Q: What is the target, and where does the binder sit?

A: The target is the probable E3 ubiquitin-protein ligase ARI8 from Atherinomorphae, possibly just one domain of it. A nanobody sits against a stretch of helix and loop that mixes hydrophobic and charged side chains. All structures and binding changes here are computed predictions, not observations.

Q: The target sequence is: MCSRCSYDADSATGGTETMVIQVIVNTFEGQKITVDLCQDEKQLQLMTVLQLKQKIALKLPGRAERMAADMQLIFADKRLDQDSKLLCEFGILHRSLIQMVMSLDGGRGV

The starting nanobody, numbered sequentially along its chain, is: QVQLVESGGALVQPGGSLRLSCAASGFISSIAVVRWYRQAPGKEREWVAGILRGDDDTSYEDSVKGRFTISRDDARNTVYLQMNSLKPEDTAVYYCAALALKGGSFYGADDYWGQGTQVTVSS

Modelled complex:
């Protein structure tokens, strides 16, 4: 469990049930979408990069054609490229802004 | 490989109900998201609803919200679309599709598609 993920409720309205924890994703097309992650801080401390990717994928409509490049998620200056890592290891909190960008590492041939 | 087979499409009167099924087989442990799409004649294919395999999170296109319910039966490896209060505008071929989250691929076209099932809402 990651101690850096604590959310201090004493700076809020004083309730532990006051929020759905969410992040904001800026898509490579410039659209911002809000993604609900979980219901409380304990759940957030256990959430992985893979689970974040799953939540984002659910909110995005599918495309008819496969893109030539993969997408990457970036928070601050760090890539979220290890699916098993916890979001709290990157300092992701309620309403963190996550960038979705094209990966130029190549090789998703079709 | 994953194979998806839709069933349950039919002719139904306006106001009626219909349940579509999407049965999955093959290497299904790789699937993270299952979606329903539909395509009316002469129109682009549009997303209708989606469900995560790992929990109960669902998402719906605005025009079907409150009328359609996506669900799953993990024992049968089947995803359902319960369609209530059907309107002529819901007439389309309905497709089931699935996205695997392998590597960095979590956005774009779904990886696997069924062949579709026809739903016709007509008096």
């Amino acid at each position: 469990m990651c101690s850096r993920c604590s959310y201090d409720a004493d700076s809020a309205t004083g309730g532990t049930e006051t929020m759905v924890i969410q992040v904001i994703v800026n898509t490579f097309e410039g659209q911002k979408i809000t993604v609900d992650l979980c219901q409380d801080e304990k759940q957030l401390q256990l959430m992985t990069v893979l689970q974040l990717k799953q939540k984002i994928a659910l909110k995005l409509p599918g495309r008819a054609e496969r893109m030539a490049a993969d997408m990457q998620l970036i928070f601050a200056d760090k890539r979220l490229d290890q699916d098993s890592k916890l979001l709290c290891e990157f300092g992701i909190l309620h309403r963190s802004l996550i960038q979705m960008v094209m990966s130029l590492d190549g090789g998703r041939g079709v | 490989q994953v194979q998806l087979v839709e069933s349950g499409g039919a002719l139904v009167q306006p106001g009626g109900s219909l349940r579509l099924s999407c049965a999955a087989s093959g290497f299904i442990s790789s699937i993270a998201v299952v979606r329903w799409y539909r395509q009316a004649p002469g129109k682009e294919r549009e997303w209708v609803a989606g469900i995560l395999r790992g929990d109960d999170d669902t998402s719906y296109e605005d025009s079907v919200k409150g009328r359609f319910t996506i669900s799953r039966d993990d024992a049968r490896n089947t995803v359902y679309l319960q369609m209530n209060s059907l309107k002529p505008e819901d007439t389309a071929v309905y497709y089931c599709a699935a996205l695997a989250l392998k590597g960095g691929s979590f956005y774009g076209a779904d990886d696997y598609w069924g062949q579709g099932t026809q739903v016709t809402v007509s008096s």

The first step makes two nanobody substitutions, V to Y at position 33 in CDR1 and Y to H at position 107 in CDR3. V33 grazes target Q54, A57 and L58, while Y107 lies among target residues including F28, L60 and M71 and hydrogen-bonds to E29 and R63. Is that a gain or a loss?

A: A large predicted loss. The variant has no reliable placement on the target, and neither substitution can be blamed alone. The start remains the parent sequence, the best so far on which each step builds.

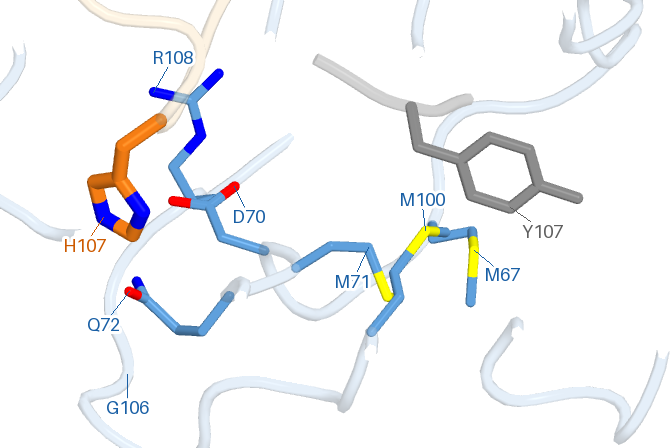
Y to H at position 107 is overlaid on the earlier pose near target M67, M71 and M100, with the old side chain gray, the new one orange and target residues blue. Throughout, dashed lines are the polar contacts of just the one model drawn; the text counts only contacts that most of the models share.

Q: CDR3's F106 rests against target K53, I56, M71, L73 and M100. Is F to L at position 106 harmful or helpful?

A: Very harmful in the model, which finds no convincing arrangement. Leucine is hydrophobic too, so the ring's size or flatness probably matters.

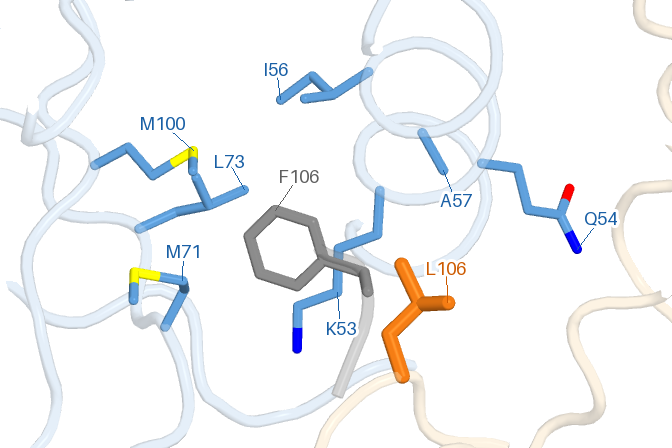
F to L at position 106 is overlaid on the earlier pose among target K53, I56, M71, L73 and M100.

Q: CDR3's D110 just brushes target R63. What is the verdict on D to L at position 110: tighter, looser or the same?

A: Looser, by prediction. Leucine finds no lasting partner, and binder Y107 loses its packing against target R63, M67 and M100, suggesting that the loop is disturbed.

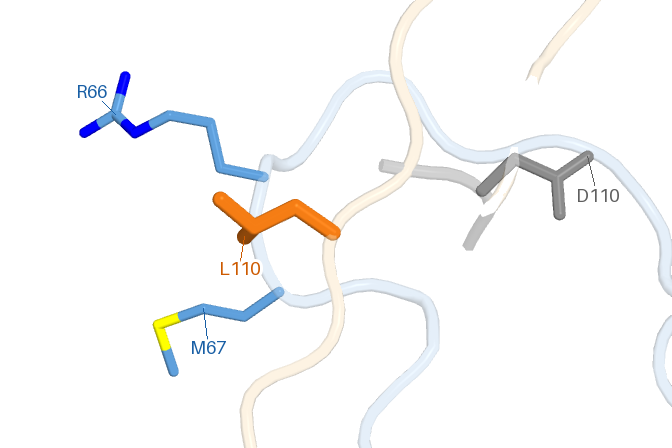
D to L at position 110 appears near target R66 and M67, with the old binder overlaid on the new pose.

Q: Is there any binding penalty from replacing that same aspartate differently, D to R at position 110?

A: None; it is a predicted bonus, and this becomes the parent sequence. Arginine only grazes target A69, but the nanobody shifts. Its V33 now packs against target A57 and L58, and its R35 trades a hydrogen bond to the A57 backbone for contact with L58. Binder L101 leaves target L50 and Q54. The benefit may come from this reseating, since the arginine forms no salt bridge.

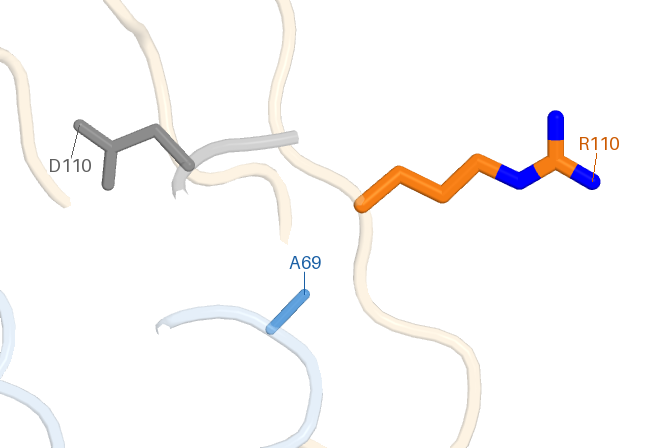
D to R at position 110 appears beside target A69, with the old binder overlaid on the new pose.

Q: CDR3's L99 sits against target A68 and A69. True or false: L to M at position 99 would outperform the parent sequence.

A: False, it is expected to underperform badly. Methionine touches target A57 and A68, while A69 loses its contacts with binder positions 99, 109 and 111. Branched leucine may seat the loop better against the two alanines.

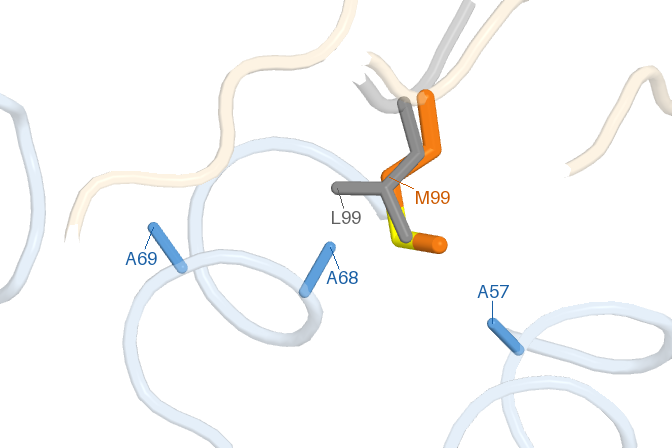
L to M at position 99 is shown with target A57, A68 and A69.

Q: CDR3's D111 hydrogen-bonds to the backbone of target A69. Is D to L at position 111 a gain or a loss?

A: A computed loss. Leucine leans on target E65 but cannot form that bond. Binder R35 gains hydrogen bonds to the target backbone and binder Y37 loses one, so the cost may reflect a wider rearrangement.

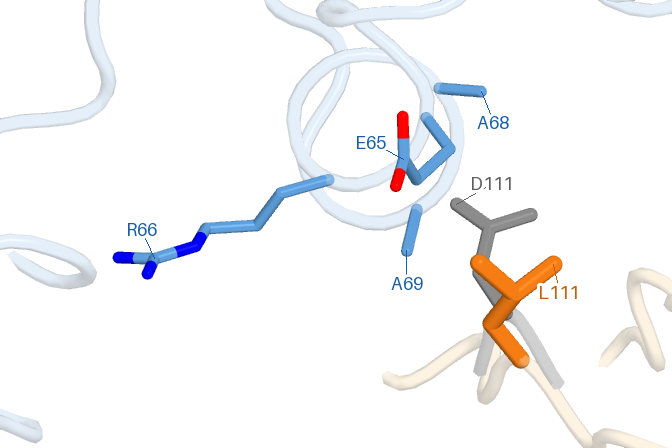
D to L at position 111 is shown with target E65, R66, A68 and A69.

Q: Take S to F at position 59 in CDR2 with Y to R at position 107. S59 lies against target L58, and Y107 has no consistent contact in the shifted pose. Harmful or helpful?

A: Severely harmful, the prediction says, with no dependable complex. Phenylalanine may crowd target L58, though this pair alone cannot separate the two effects.

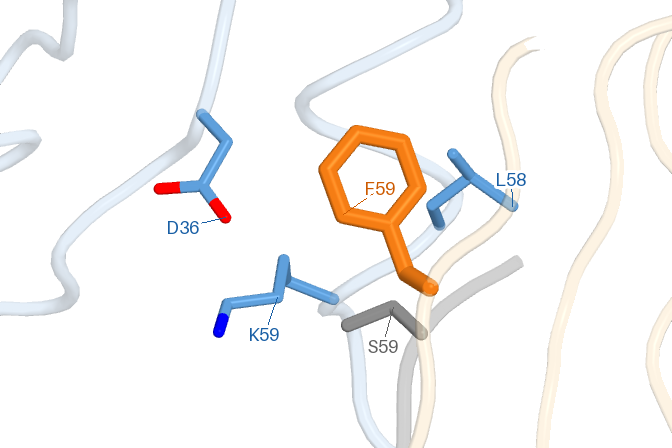
S to F at position 59 is shown with target D36, L58 and K59.

Q: Now V to Y at position 33 comes with I to L at position 51 in CDR2. V33 presses on target A57 and L58, and I51 skims L58. Tighter, looser or the same?

A: Far looser as modelled, with no settled pose. Both variants carrying Y33 fare badly, hinting that the ring is too bulky beside the helix, but neither isolates it.

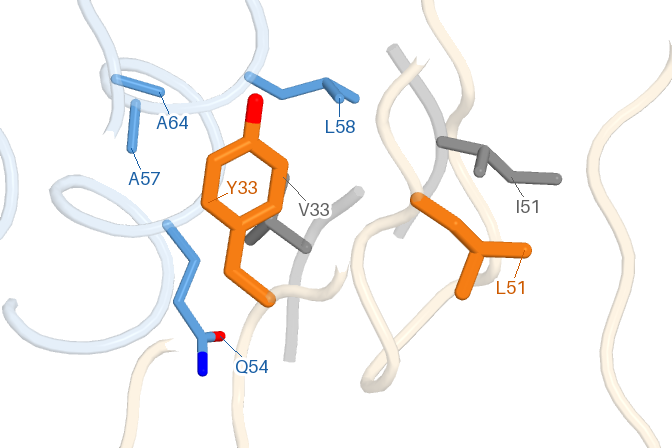
V to Y at position 33 and I to L at position 51 are shown with target Q54, A57 and L58.

Q: CDR1's R35 lies along target L58. Any penalty from R to L at position 35?

A: Yes, a heavy predicted penalty, and the placement becomes uncertain. Leucine presumably lacks the reach or the polar tip this spot needs.

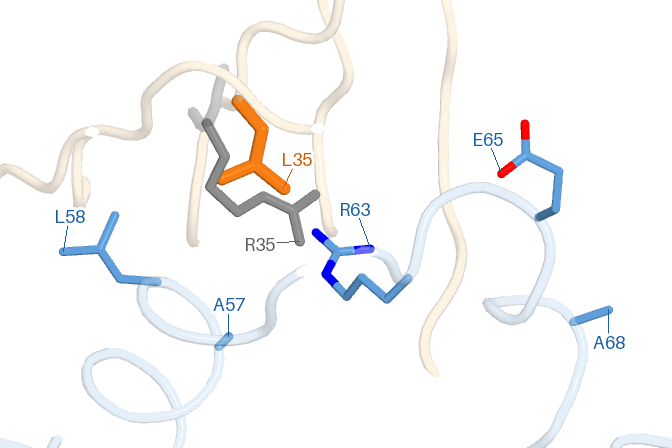
R to L at position 35 is shown with target A57, L58, R63 and E65.

Q: Binder F106 now meets target L50, K53 and Q54, and its backbone hydrogen-bonds to D83. True or false: F to L at position 106 would beat this parent sequence.

A: False, it is computed to fall far short, again without a trustworthy pose. The broad aromatic surface seems important in both settings.

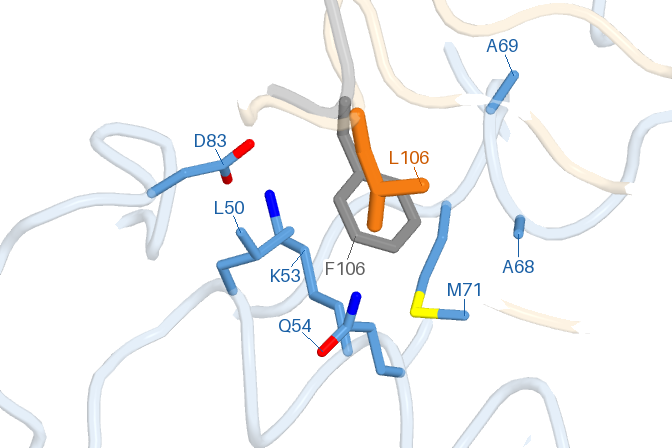
F to L at position 106 is shown with target L50, K53, Q54 and D83.

Q: Binder Y107 still has no regular partner. Is Y to R at position 107, by itself, a gain or a loss?

A: A predicted gain, and it joins the parent sequence. Arginine lightly touches target D83, so attraction between opposite charges may help. Binder R35 regains its bond to the target A57 backbone and framework E44 meets target R63, although binder D111 loses its bond to A69. This also points to the phenylalanine at position 59 as the trouble in the earlier pair.

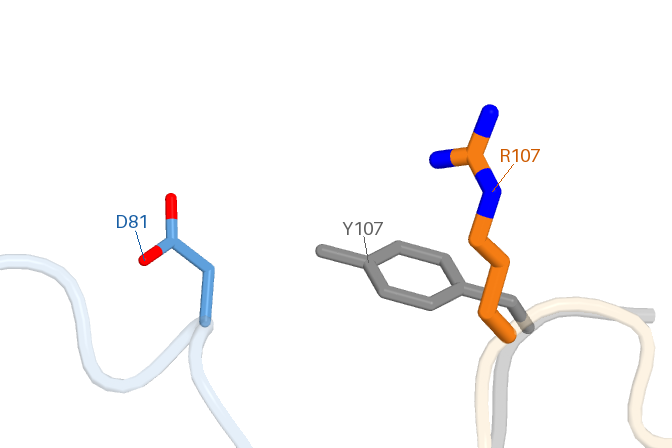
Y to R at position 107 is shown with target D81.

Q: Binder R110 is at the edge of contact with target A69. Is R to K at position 110 harmful or helpful?

A: Neither; it is roughly neutral in the model, and arginine stays. Lysine grazes A69 in the same way. Since leucine does worse than aspartate here, positive charge seems to matter more than simply removing the acid.

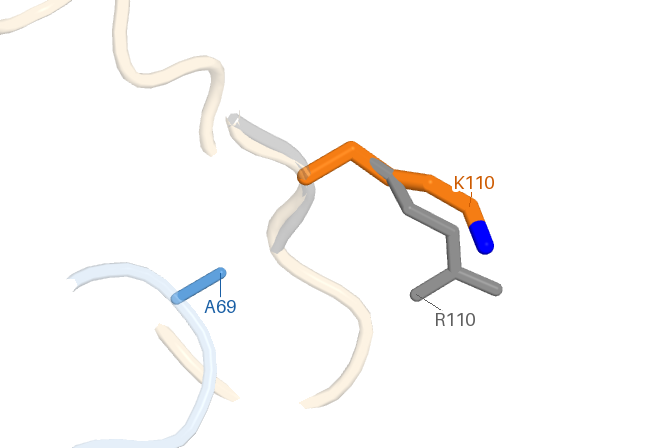
R to K at position 110 is shown with target A69.

Q: Binder R35 now both bonds to the target A57 backbone and touches L58. What is the verdict on R to P at position 35?

A: Much looser, by prediction. Proline hardly reaches L58, and binder Y37, E44 and L99 lose contact with target E65, R63 and A69, respectively. Proline cannot donate the hydrogen bond and may also distort the nanobody's strand.

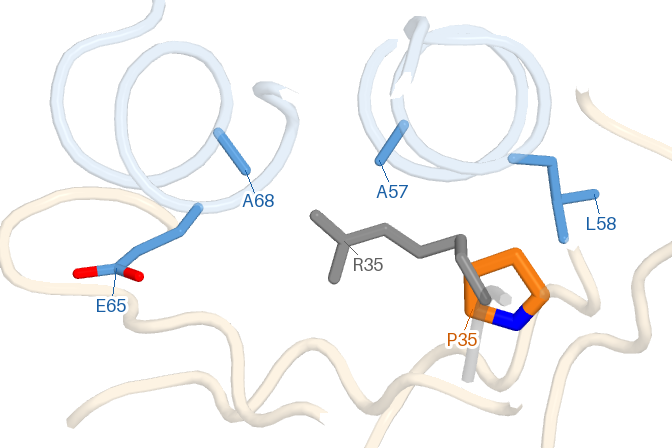
R to P at position 35 is shown with target A57, L58, E65 and A68.

Q: In CDR2, G50 skims target L58, and L52 rests on Q54 and L58. Any penalty from G to L at position 50 with L to T at position 52?

A: Yes, a large computed one, leaving no credible pose. Added bulk at 50 could clash with the helix, or threonine could cover it too poorly; the pair does not tell us which.

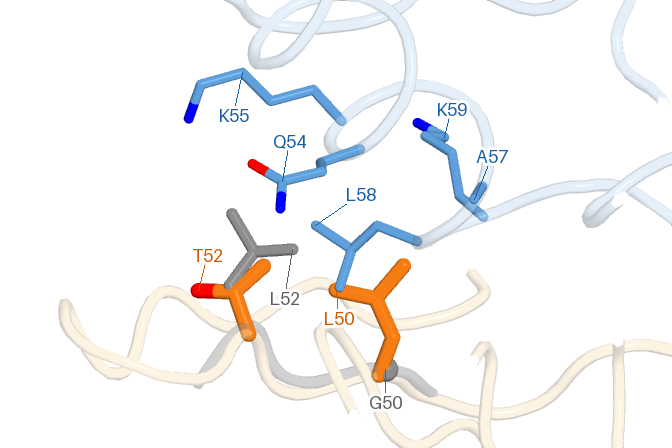
G to L at position 50 and L to T at position 52 are overlaid on the earlier pose near target Q54, K55 and L58.

Q: Also in CDR2, R53 has no stable target contact, while D57 forms a salt bridge with target K55. True or false: R to L at position 53 with D to V at position 57 would outperform the parent sequence.

A: True, it is predicted to bind better, and both are carried forward. L53 still has no steady partner, and V57 gives up the salt bridge for a light touch on target K55 and L58. The contacts do not explain the gain, and neither substitution can take sole credit.

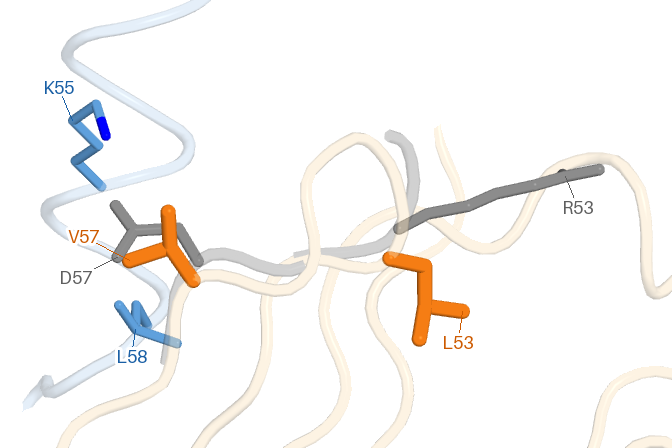
R to L at position 53 and D to V at position 57 are shown with target K55 and L58.

Q: Binder R35 keeps its hold on target A57 and L58. Is R to T at position 35 a gain or a loss?

A: A large loss in the model. Threonine hydrogen-bonds to target R63, which also gains a salt bridge with binder D111, but binder V33, Y37 and E44 all lose packing. The new bonds apparently cannot replace arginine's long reach to the helix.

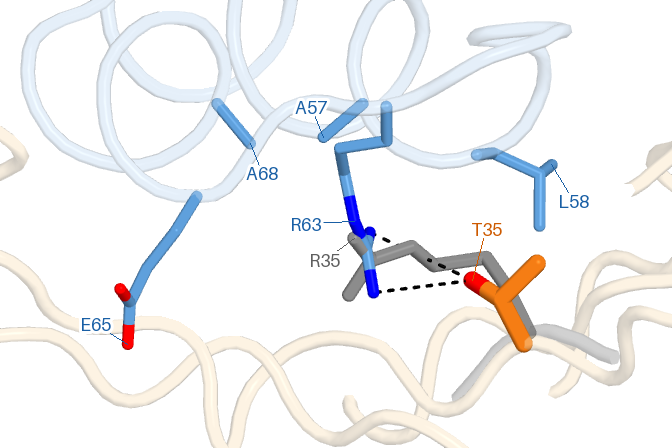
R to T at position 35 is shown with target A57, L58, R63 and E65.

Q: Which design ranks highest overall?

A: The one combining R to L at position 53, D to V at position 57, Y to R at position 107 and D to R at position 110. It is predicted to bind far better than the start, with a confidently modelled interface.

Its sequence is: QVQLVESGGALVQPGGSLRLSCAASGFISSIAVVRWYRQAPGKEREWVAGILLGDDVTSYEDSVKGRFTISRDDARNTVYLQMNSLKPEDTAVYYCAALALKGGSFRGARDYWGQGTQVTVSS

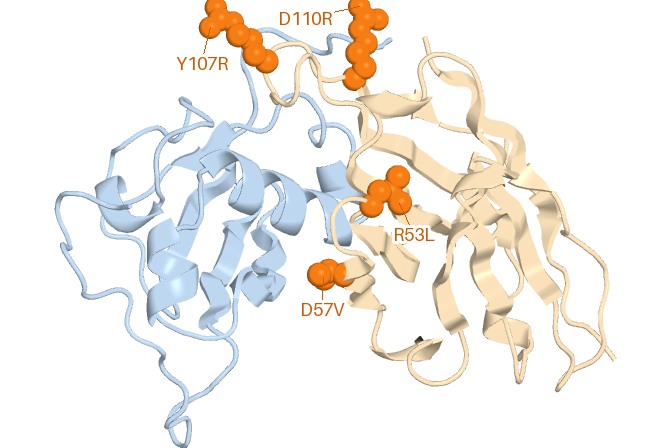
The whole complex shows the target in pale blue and the binder in pale orange, with side chains that differ from the start as orange spheres.

Q: So what does this target want from a binder?

A: The predictions favor a close fit around target L58, supplied by binder V33, R35, W47, L52 and S59, with R35, Y37 and W47 hydrogen-bonding to the target backbone. Position 35 strongly prefers long, polar arginine to leucine, proline or threonine. In CDR3, they favor aromatic F106 against target L50, K53 and Q54, branched L99 against target A68 and A69, and positive side chains at peripheral positions 107 and 110. Hydrophobic residues at 53 and 57 are favored as a pair. They disfavor leucine at 106, 110 or 111, even though binder D111 ends up near the like charge of target E65. A bulky ring at 59 looks best avoided, as, less certainly, does extra bulk at 33 or 50.